# Designing a minibinder against the thioesterase YigI

The target was the medium/long-chain acyl-CoA thioesterase YigI from Burkholderiales.

Target sequence: MPEAINYSDTASVADNPSLCHLGIRLEEISEGRAIFSLDVNERHRNRIGSLQGGVIATLLDAACGYAGLYEATGKPLQNAVTVTLTINYLRKASGGTLRAVGTVTKAGRKIYFATSELVNEAGELIATAQGAFMRAVQPGP

Starting binder sequence: QWTPVKSLKDFIRAYKDQVLGDDEDDEDLTEESLDGEDLDDFRRAFNLLKQQQGSDEPKVHFYYI

Co-folded model of the target and the binder:
Amino acid sequence: MPEAINYSDTASVADNPSLCHLGIRLEEISEGRAIFSLDVNERHRNRIGSLQGGVIATLLDAACGYAGLYEATGKPLQNAVTVTLTINYLRKASGGTLRAVGTVTKAGRKIYFATSELVNEAGELIATAQGAFMRAVQPGP
Amino acid sequence: QWTPVKSLKDFIRAYKDQVLGDDEDDEDLTEESLDGEDLDDFRRAFNLLKQQQGSDEPKVHFYYI
């Protein structure tokens, strides 16, 4: 019963070097939804040991953006650009496995809107984002 | 290059120029050619951008995710 495609391999974001380099993994993608995870380690922390805000932003942007890219089983992911992303930083994080869940709130033909939430292992909300994204033609090889 | 986007018309043009690029074979993307739902989506996105920058003429350059 194919309800969603699970992506648990870093190969599923191999064409995104920034996500791959940070160790951000795509766990699930389906119509209107994407889930990413990150095992926090030393390279993600700021000078006081907390998760760097830019890493949080990267997770939230990826979750929002990828949430609109799934078209159908067997088809390549679509492409998009971020128009704007608004982030609220709600709770400090410094370790463990984080999970970013993105959800499309309005799916347009050229533009989509999405939200995302970053949670820790206890399910506590670390940060949220909302944004607008423009669908793009896939860049050439 | 940062150019202020002064209107919805300019915002739609920025999408065509920056996101679609030289793939000009796509139909006319203008306020007149877009259906109501598409136009509302562009308007909503433009309004969010103005709100975020605190400007009626936001500067834009789009980045791929």

Every structure described here was a computed model, and every binding outcome a prediction rather than a measurement.

## A45L/Y63H

Computed binding went up with A45L/Y63H, which became the baseline, the design to build on and compare against. In the binder's second helix, Ala45 had touched target Ile111 and Phe113. Leucine also reached Val83, Ala132 and Met134, suggesting that it filled a hydrophobic patch that alanine had left partly empty. In the binder's C-terminal tail, residue 63 kept its backbone hydrogen bond to target Thr82. Leu45 was the likelier contributor, although the two replacements were not separated.

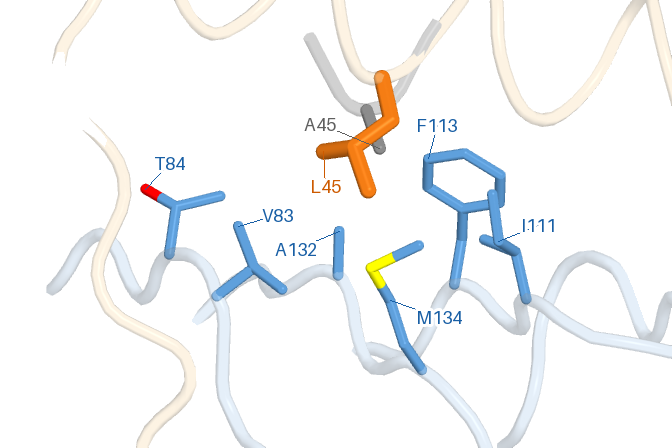
A45L among target Val83, Thr84, Ile111, Phe113, Ala132 and Met134, with the old side chain gray, the new one orange and target residues blue. Only one of the repeated predictions is pictured each time, with dashes for its possible hydrogen bonds; the text goes by what most predictions agree on, which may be fewer bonds.

## K59Y/H61K

Predicted affinity was higher with K59Y/H61K, and both replacements were carried forward. They lay in the loop after the binder's second helix. Residue 59 made no lasting contact with the target in either form, and residue 61 only grazed target Thr82 and Val83. Nearby, binder Phe62 gained contact with target Val83, while binder Glu37 lost its salt bridge to target Lys106. The contacts of the replaced residues did not explain the gain.

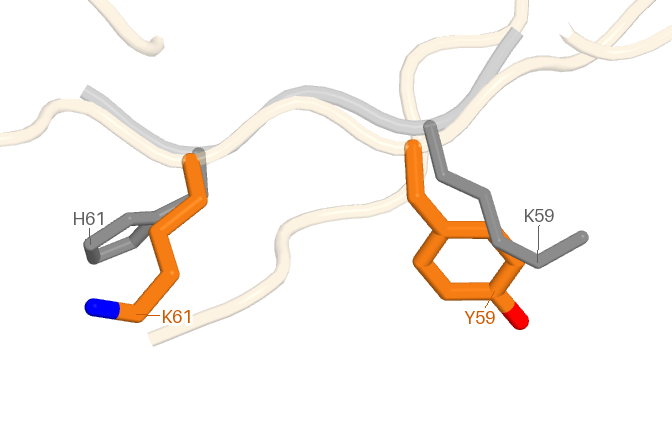
H61K and K59Y, with no target residue close enough to be drawn.

## H63R/I65W

The H63R/I65W variant ranked about level with the baseline and was not kept. Arg63 preserved the backbone bond to target Thr82. At the binder's last position, tryptophan lay against target Gly65, Leu69 and Ala80 as isoleucine had, and added contact with Tyr66 and a hydrogen bond to Thr82. However, the backbone bond to target Ala80 disappeared. The larger ring may have gained surface at the cost of main-chain pairing.

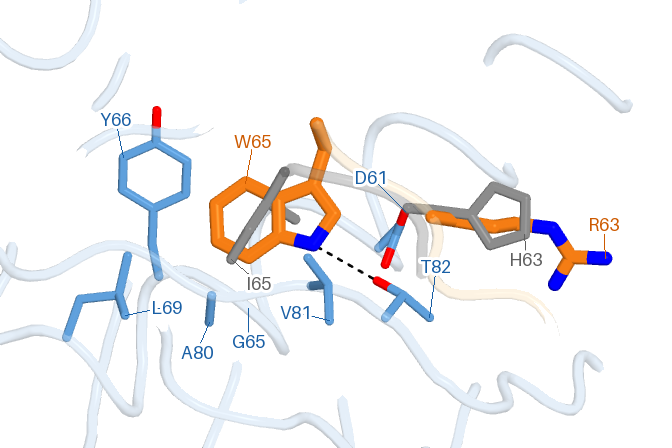
I65W and H63R beside target Asp61, Gly65, Tyr66, Leu69, Ala80, Val81 and Thr82.

## L20I/H63Y

L20I/H63Y gave a predicted loss, so the baseline stood. Leu20, in the binder's first helix, had only brushed target Lys110, Arg135 and Val137, and isoleucine brushed just the latter two. Tyr63 held the usual backbone bond to target Thr82, but binder Tyr15 stopped packing against target Arg135. Isoleucine branches close to the backbone and suits helices less well than leucine, so it may have disturbed the first helix. The return to Tyr63 could also have been responsible.

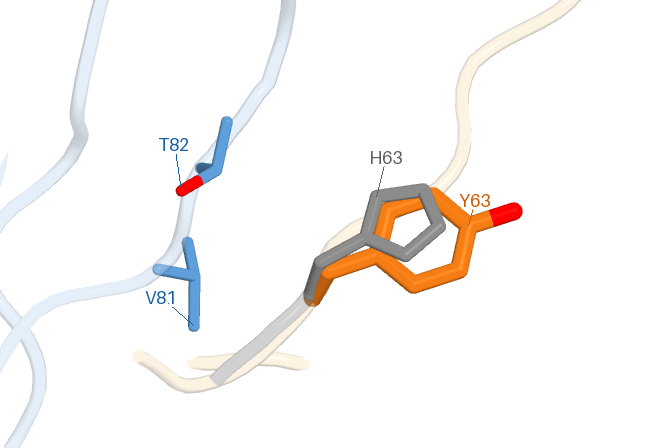
H63Y beside target Val81 and Thr82.

## D38V/L49M

With D38V/L49M, computed binding went down and the variant was dropped. Asp38, in the binder's second helix, had formed a salt bridge with target Arg109. Valine could not pair with that charge and rested against target Lys110 instead. Farther along the helix, Met49 touched target Val83 just as leucine had. The missing charge pair was the more visible explanation, though a cost from the more flexible methionine could not be excluded.

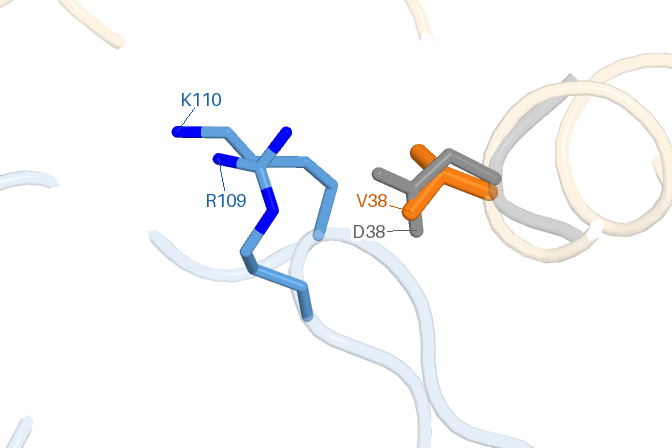
D38V beside target Arg109 and Lys110.

## L29W/D38I

The L29W/D38I variant ranked far lower than the baseline. In the loop between the binder's helices, Trp29 kept leucine's contact with target Lys110. Ile38 lay against target Arg109 and Lys110 but offered them no negative charge. Binder Tyr15 also lost packing with target Lys110 and Arg135, and binder Asp41 lost its salt bridge to target Lys106. New bridges from binder Asp35 and Glu37 to target Arg109 apparently could not offset this wider disturbance.

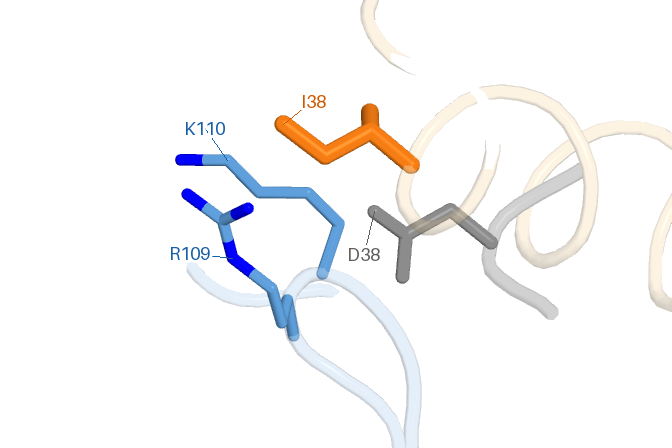
D38I next to target Arg109 and Lys110.

## Y15A/L45Y

Y15A/L45Y was computed to be strongly unfavorable. The binder could not be placed reliably on the target, leaving only the old contacts to interpret. Tyr15, in the first helix, had packed against target Lys110, Met134 and Arg135 and hydrogen-bonded to the Arg135 backbone. Alanine lacked both the ring and the hydroxyl for that role. Meanwhile, tyrosine may have been too large for the hydrophobic site of binder Leu45. Either replacement could have done the damage.

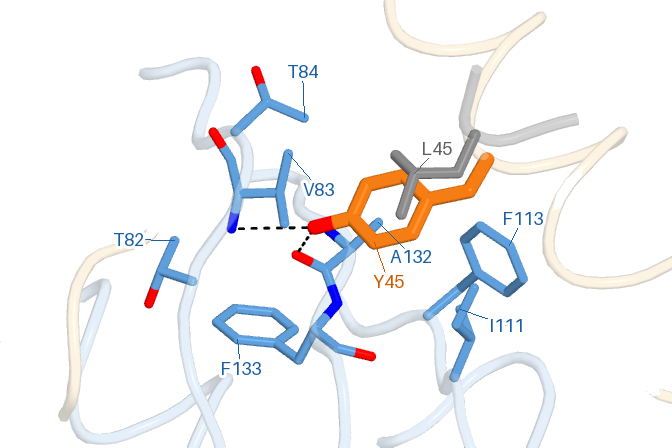
L45Y with target Thr82, Val83, Thr84, Ile111, Phe113, Ala132 and Phe133.

## L45Y/L48K

Predicted affinity was far lower for L45Y/L48K, and again no dependable bound arrangement emerged. Binder Leu48 had only skimmed target Thr84, whereas Leu45 had sat among target Val83, Ile111, Ala132 and Met134. Binder Tyr15 was intact this time, which strengthened the suspicion that a bulky ring with a polar tip fitted poorly at position 45. The effect of the added lysine remained unknown.

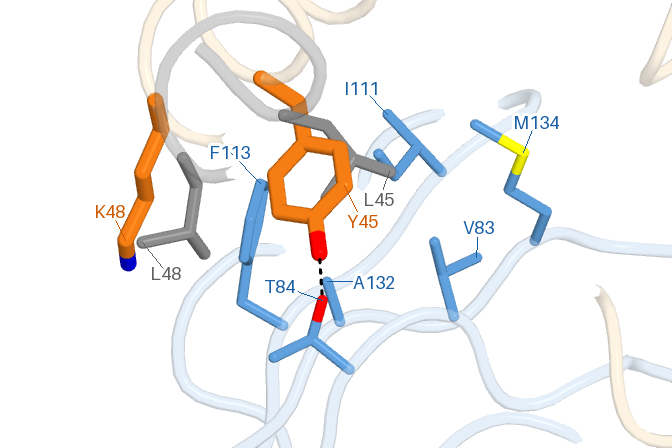
L45Y and L48K with target Val83, Thr84, Ile111, Phe113, Ala132 and Met134.

## D38R/F42R

A large predicted loss followed D38R/F42R, and the modeled complex was too uncertain to show new contacts. In the baseline's second helix, Asp38 had paired with target Arg109, and Phe42 had covered target Lys110, Ile111 and Met134. The replacements removed both an acid and a hydrophobic ring, and put positive charges opposite an already positive target loop. Repulsion and lost packing probably both contributed.

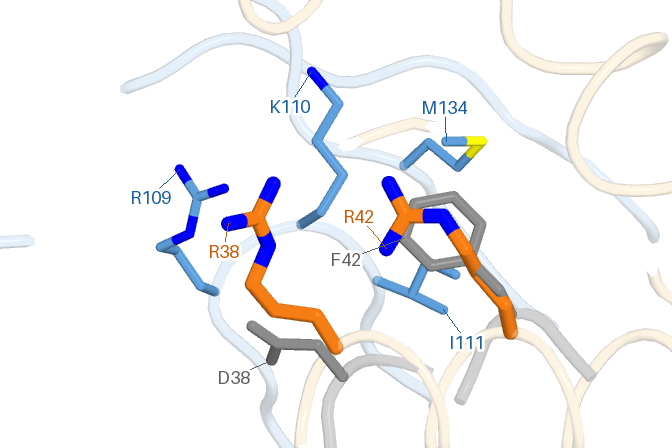
F42R and D38R with target Arg109, Lys110, Ile111 and Met134.

## L45A/I65P

L45A/I65P ranked lower and left the baseline unchanged. Ala45 touched target Ile111 and Phe113 but no longer reached Val83, Ala132 or Met134. In the binder's tail, Pro65 exchanged contact with target Leu69 for Asp61 and lost the backbone bond to Ala80, consistent with proline having no amide hydrogen to donate. Each replacement removed a plausible anchor, so neither could be blamed alone.

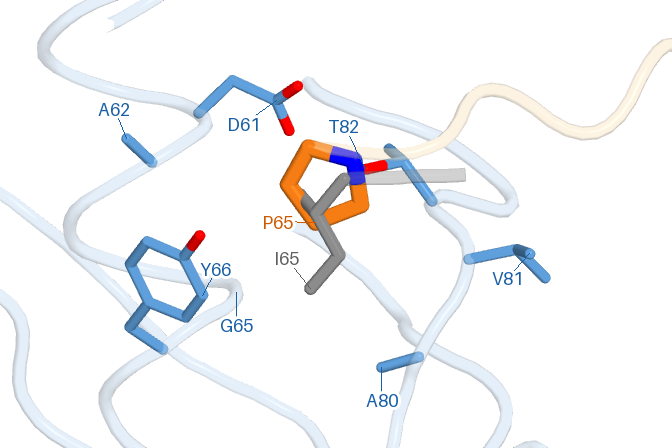
I65P among target Asp61, Ala62, Gly65, Tyr66, Ala80, Val81 and Thr82.

## L20H/D26F

Computed binding went down with L20H/D26F, and neither replacement was kept. Where binder Leu20 had made only glancing contact, histidine packed against target Lys110 and Val137 and hydrogen-bonded to Lys110. Binder loop residue 26 made no sustained contact as either aspartate or phenylalanine. The added contacts therefore did not explain the result. Possible costs included the lost packing of binder Tyr15 against target Arg135 and an exposed hydrophobic ring in place of an acid.

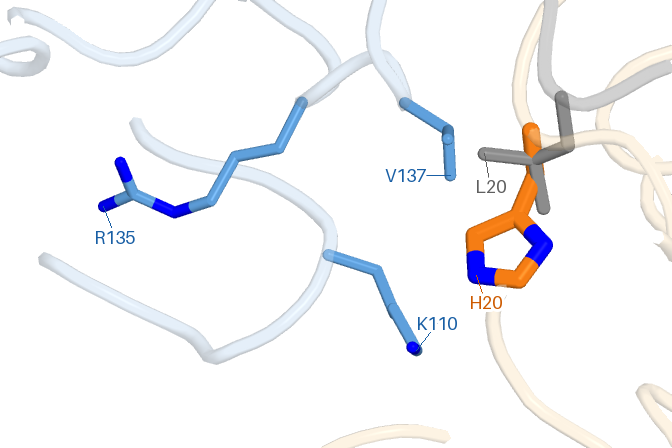
L20H beside target Lys110, Arg135 and Val137.

## F42Y/L49W

For F42Y/L49W, predicted affinity was much lower than the baseline's. Both replacements enlarged side chains on the binder's second helix. Tyr42 retained target Ile111 and Met134 but lost Lys110, and binder Asp38 stopped packing against target Arg109. Trp49 reached only target Val83, as the smaller leucine had. A hydroxyl in hydrophobic surroundings, crowding by tryptophan, or both may have kept the helix from seating well.

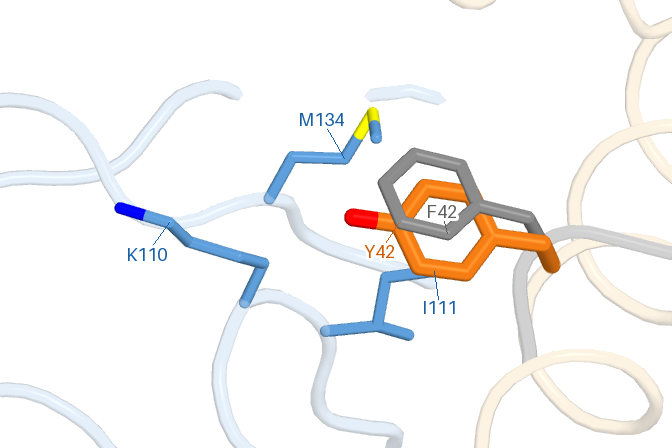
F42Y beside target Lys110, Ile111 and Met134.

## S33T/H63S

S33T/H63S produced a predicted gain and became the new baseline. Residue 33, in the loop between the binder's helices, had no persistent target contact before or after. Ser63 made the same backbone bond to target Thr82 as tyrosine, histidine and arginine had, so that bond needed no large side chain. Binder Asp38 lost packing against target Arg109 but kept the salt bridge. These contacts offered no clear reason for the improvement.

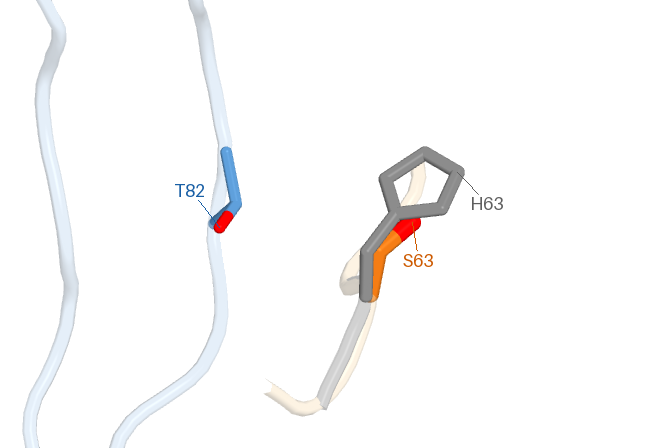
H63S beside target Thr82.

## E27Q/D38Y

E27Q/D38Y was computed to be unfavorable and was set aside. Binder Glu27, in the loop, and Asp38, in the second helix, had both formed salt bridges with target Arg109. Neutral Gln27 made no stable contact, while Tyr38 lay against target Arg109 and Lys110 without balancing their charge. Binder Leu29 also lost target Lys110, although binder Asp26 gained a bridge to it. As with valine and isoleucine at position 38, packing seemed a poor substitute for charge pairing.

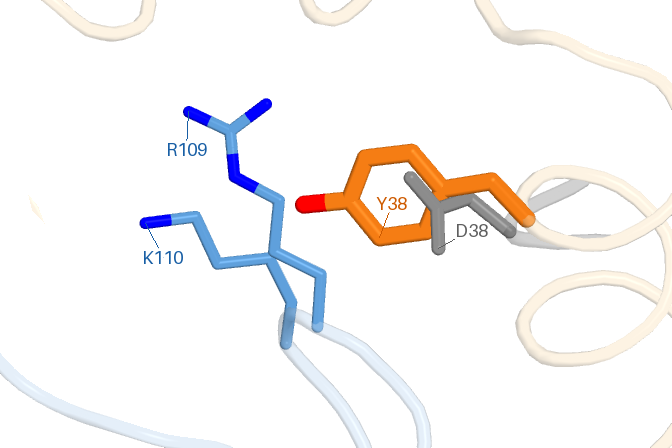
D38Y beside target Arg109 and Lys110.

## L45A/K61H

Computed binding went down sharply with L45A/K61H, which restored two starting residues. Ala45 again gave up target Val83, Ala132 and Met134, and binder Leu49 also lost its hold on target Val83. Binder residue 61 stayed at the margin, just brushing target Thr82. The result supported a role for Leu45 in filling the hydrophobic patch, but Lys61 had also arrived in a favorable pair, and its removal may have mattered.

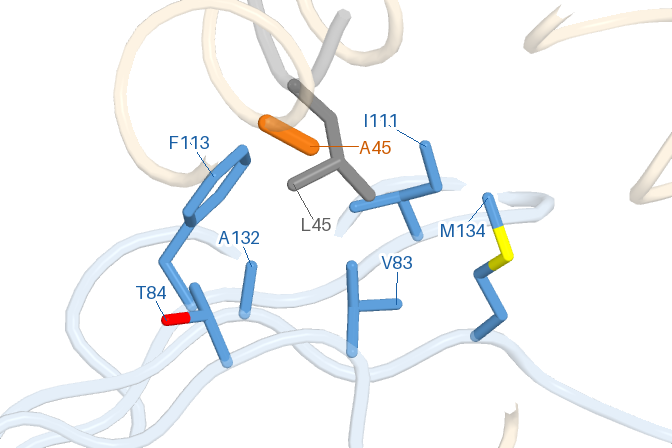
L45A among target Val83, Thr84, Ile111, Phe113, Ala132 and Met134.

## D22N/D26E

Predicted affinity was essentially unchanged by D22N/D26E, so the baseline was retained. One replacement removed a charge from the loop between the binder's helices, and the other lengthened an acidic side chain there. Neither position engaged the target consistently before or after, which probably explained why these mild changes were tolerated.

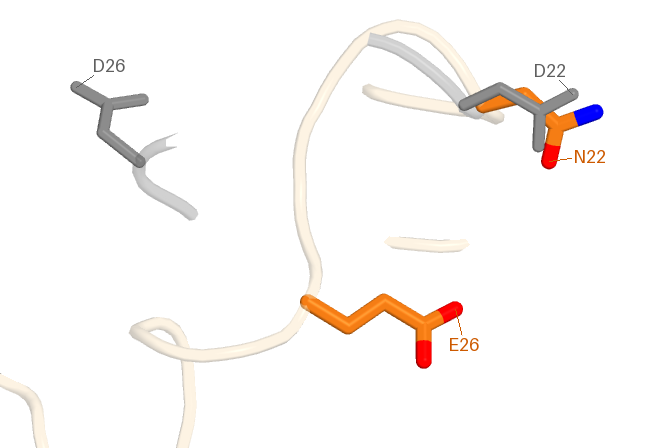
D26E and D22N, with the old binder laid onto the new pose and no target residue close enough to be drawn.

## D22N/D35A

The D22N/D35A variant ranked about the same as the baseline and was not adopted. Neither binder loop position held a regular target contact in the baseline or the variant. Asp35 had bridged to target Arg109 in some earlier models, but appeared dispensable here. Removing two acids with so little effect suggested that the placement of negative charge mattered more than its total.

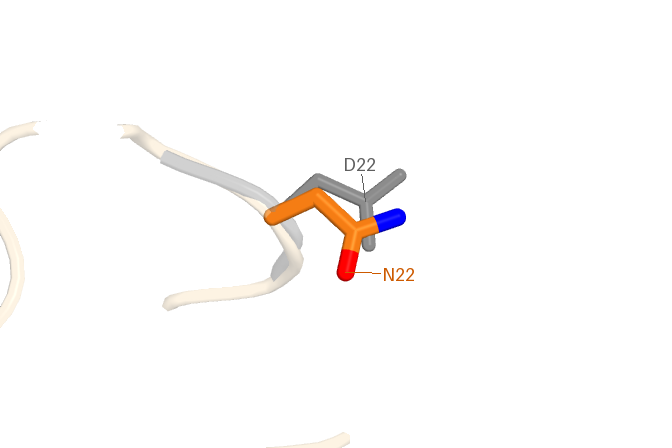
D22N, with no target residue near enough to be drawn.

## S63H/I65P

S63H/I65P brought a large predicted loss and was discarded. Binder Ile65 had nestled against target Gly65, Tyr66, Leu69, Ala80 and Phe133, with its backbone hydrogen-bonded to Asn16 and Ala80. Proline kept only the packing against Ala80, and binder Tyr64 lost target Asn79. His63 preserved the backbone bond to target Thr82 and added packing there. A loosened tail was the likely cause, though the variant also undid part of the favorable S33T/H63S pair.

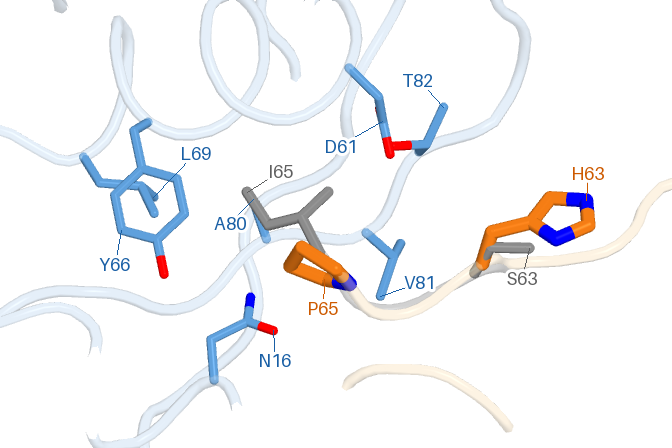
I65P and S63H with target Asn16, Asp61, Tyr66, Leu69, Ala80, Val81 and Thr82.

## The final design and what the target favors

The best design was the baseline established by S33T/H63S. It differed from the start by S33T/A45L/K59Y/H61K/Y63S, ranked far higher, and had a confidently predicted interface.

Final binder sequence: QWTPVKSLKDFIRAYKDQVLGDDEDDEDLTEETLDGEDLDDFRRLFNLLKQQQGSDEPYVKFSYI

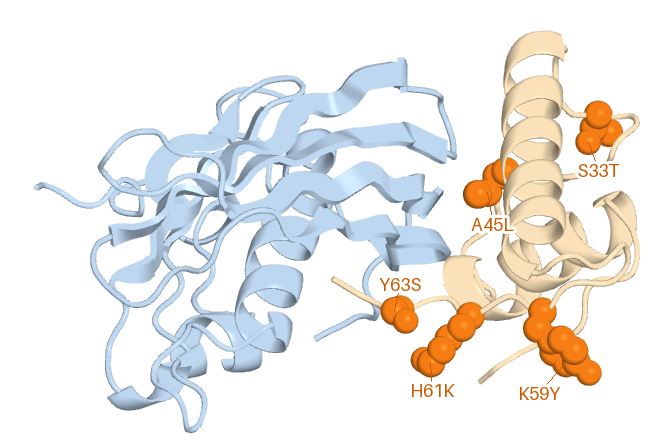
The whole final complex, with the target pale blue, the binder pale orange and side chains that differ from the start as orange spheres.

Because replacements came in pairs, the preferences of single positions remained inferences. The predictions favored a closely fitted hydrophobic face over target Val81, Val83, Ile111, Ala132 and Met134. Binder Phe42, Leu45 and Leu49 supplied it, supported by Phe11, Val19 and Phe62, while Tyr15 combined ring packing with a hydrogen bond to target Arg135. Position 45 appeared to need a medium-sized aliphatic side chain, with alanine too small and tyrosine too bulky or polar.

Beside that patch, the favored designs set acids against the target's basic residues: binder Glu27 and Asp38 against Arg109, and binder Asp41 against Lys106. Every variant that replaced Asp38 ranked lower, even when salt bridges formed elsewhere. In the tail, the predictions favored backbone pairing with target Ala80 and Thr82, with serine sufficient at binder position 63 and hydrophobic isoleucine at 65.

The predictions argued against proline at binder position 65, loss of the Tyr15 ring, arginines facing the target's basic loop, and enlarging binder Phe42 and Leu49 together. They favored side chains matched to each site in size and charge, with the tail's backbone left free to hydrogen-bond to the target.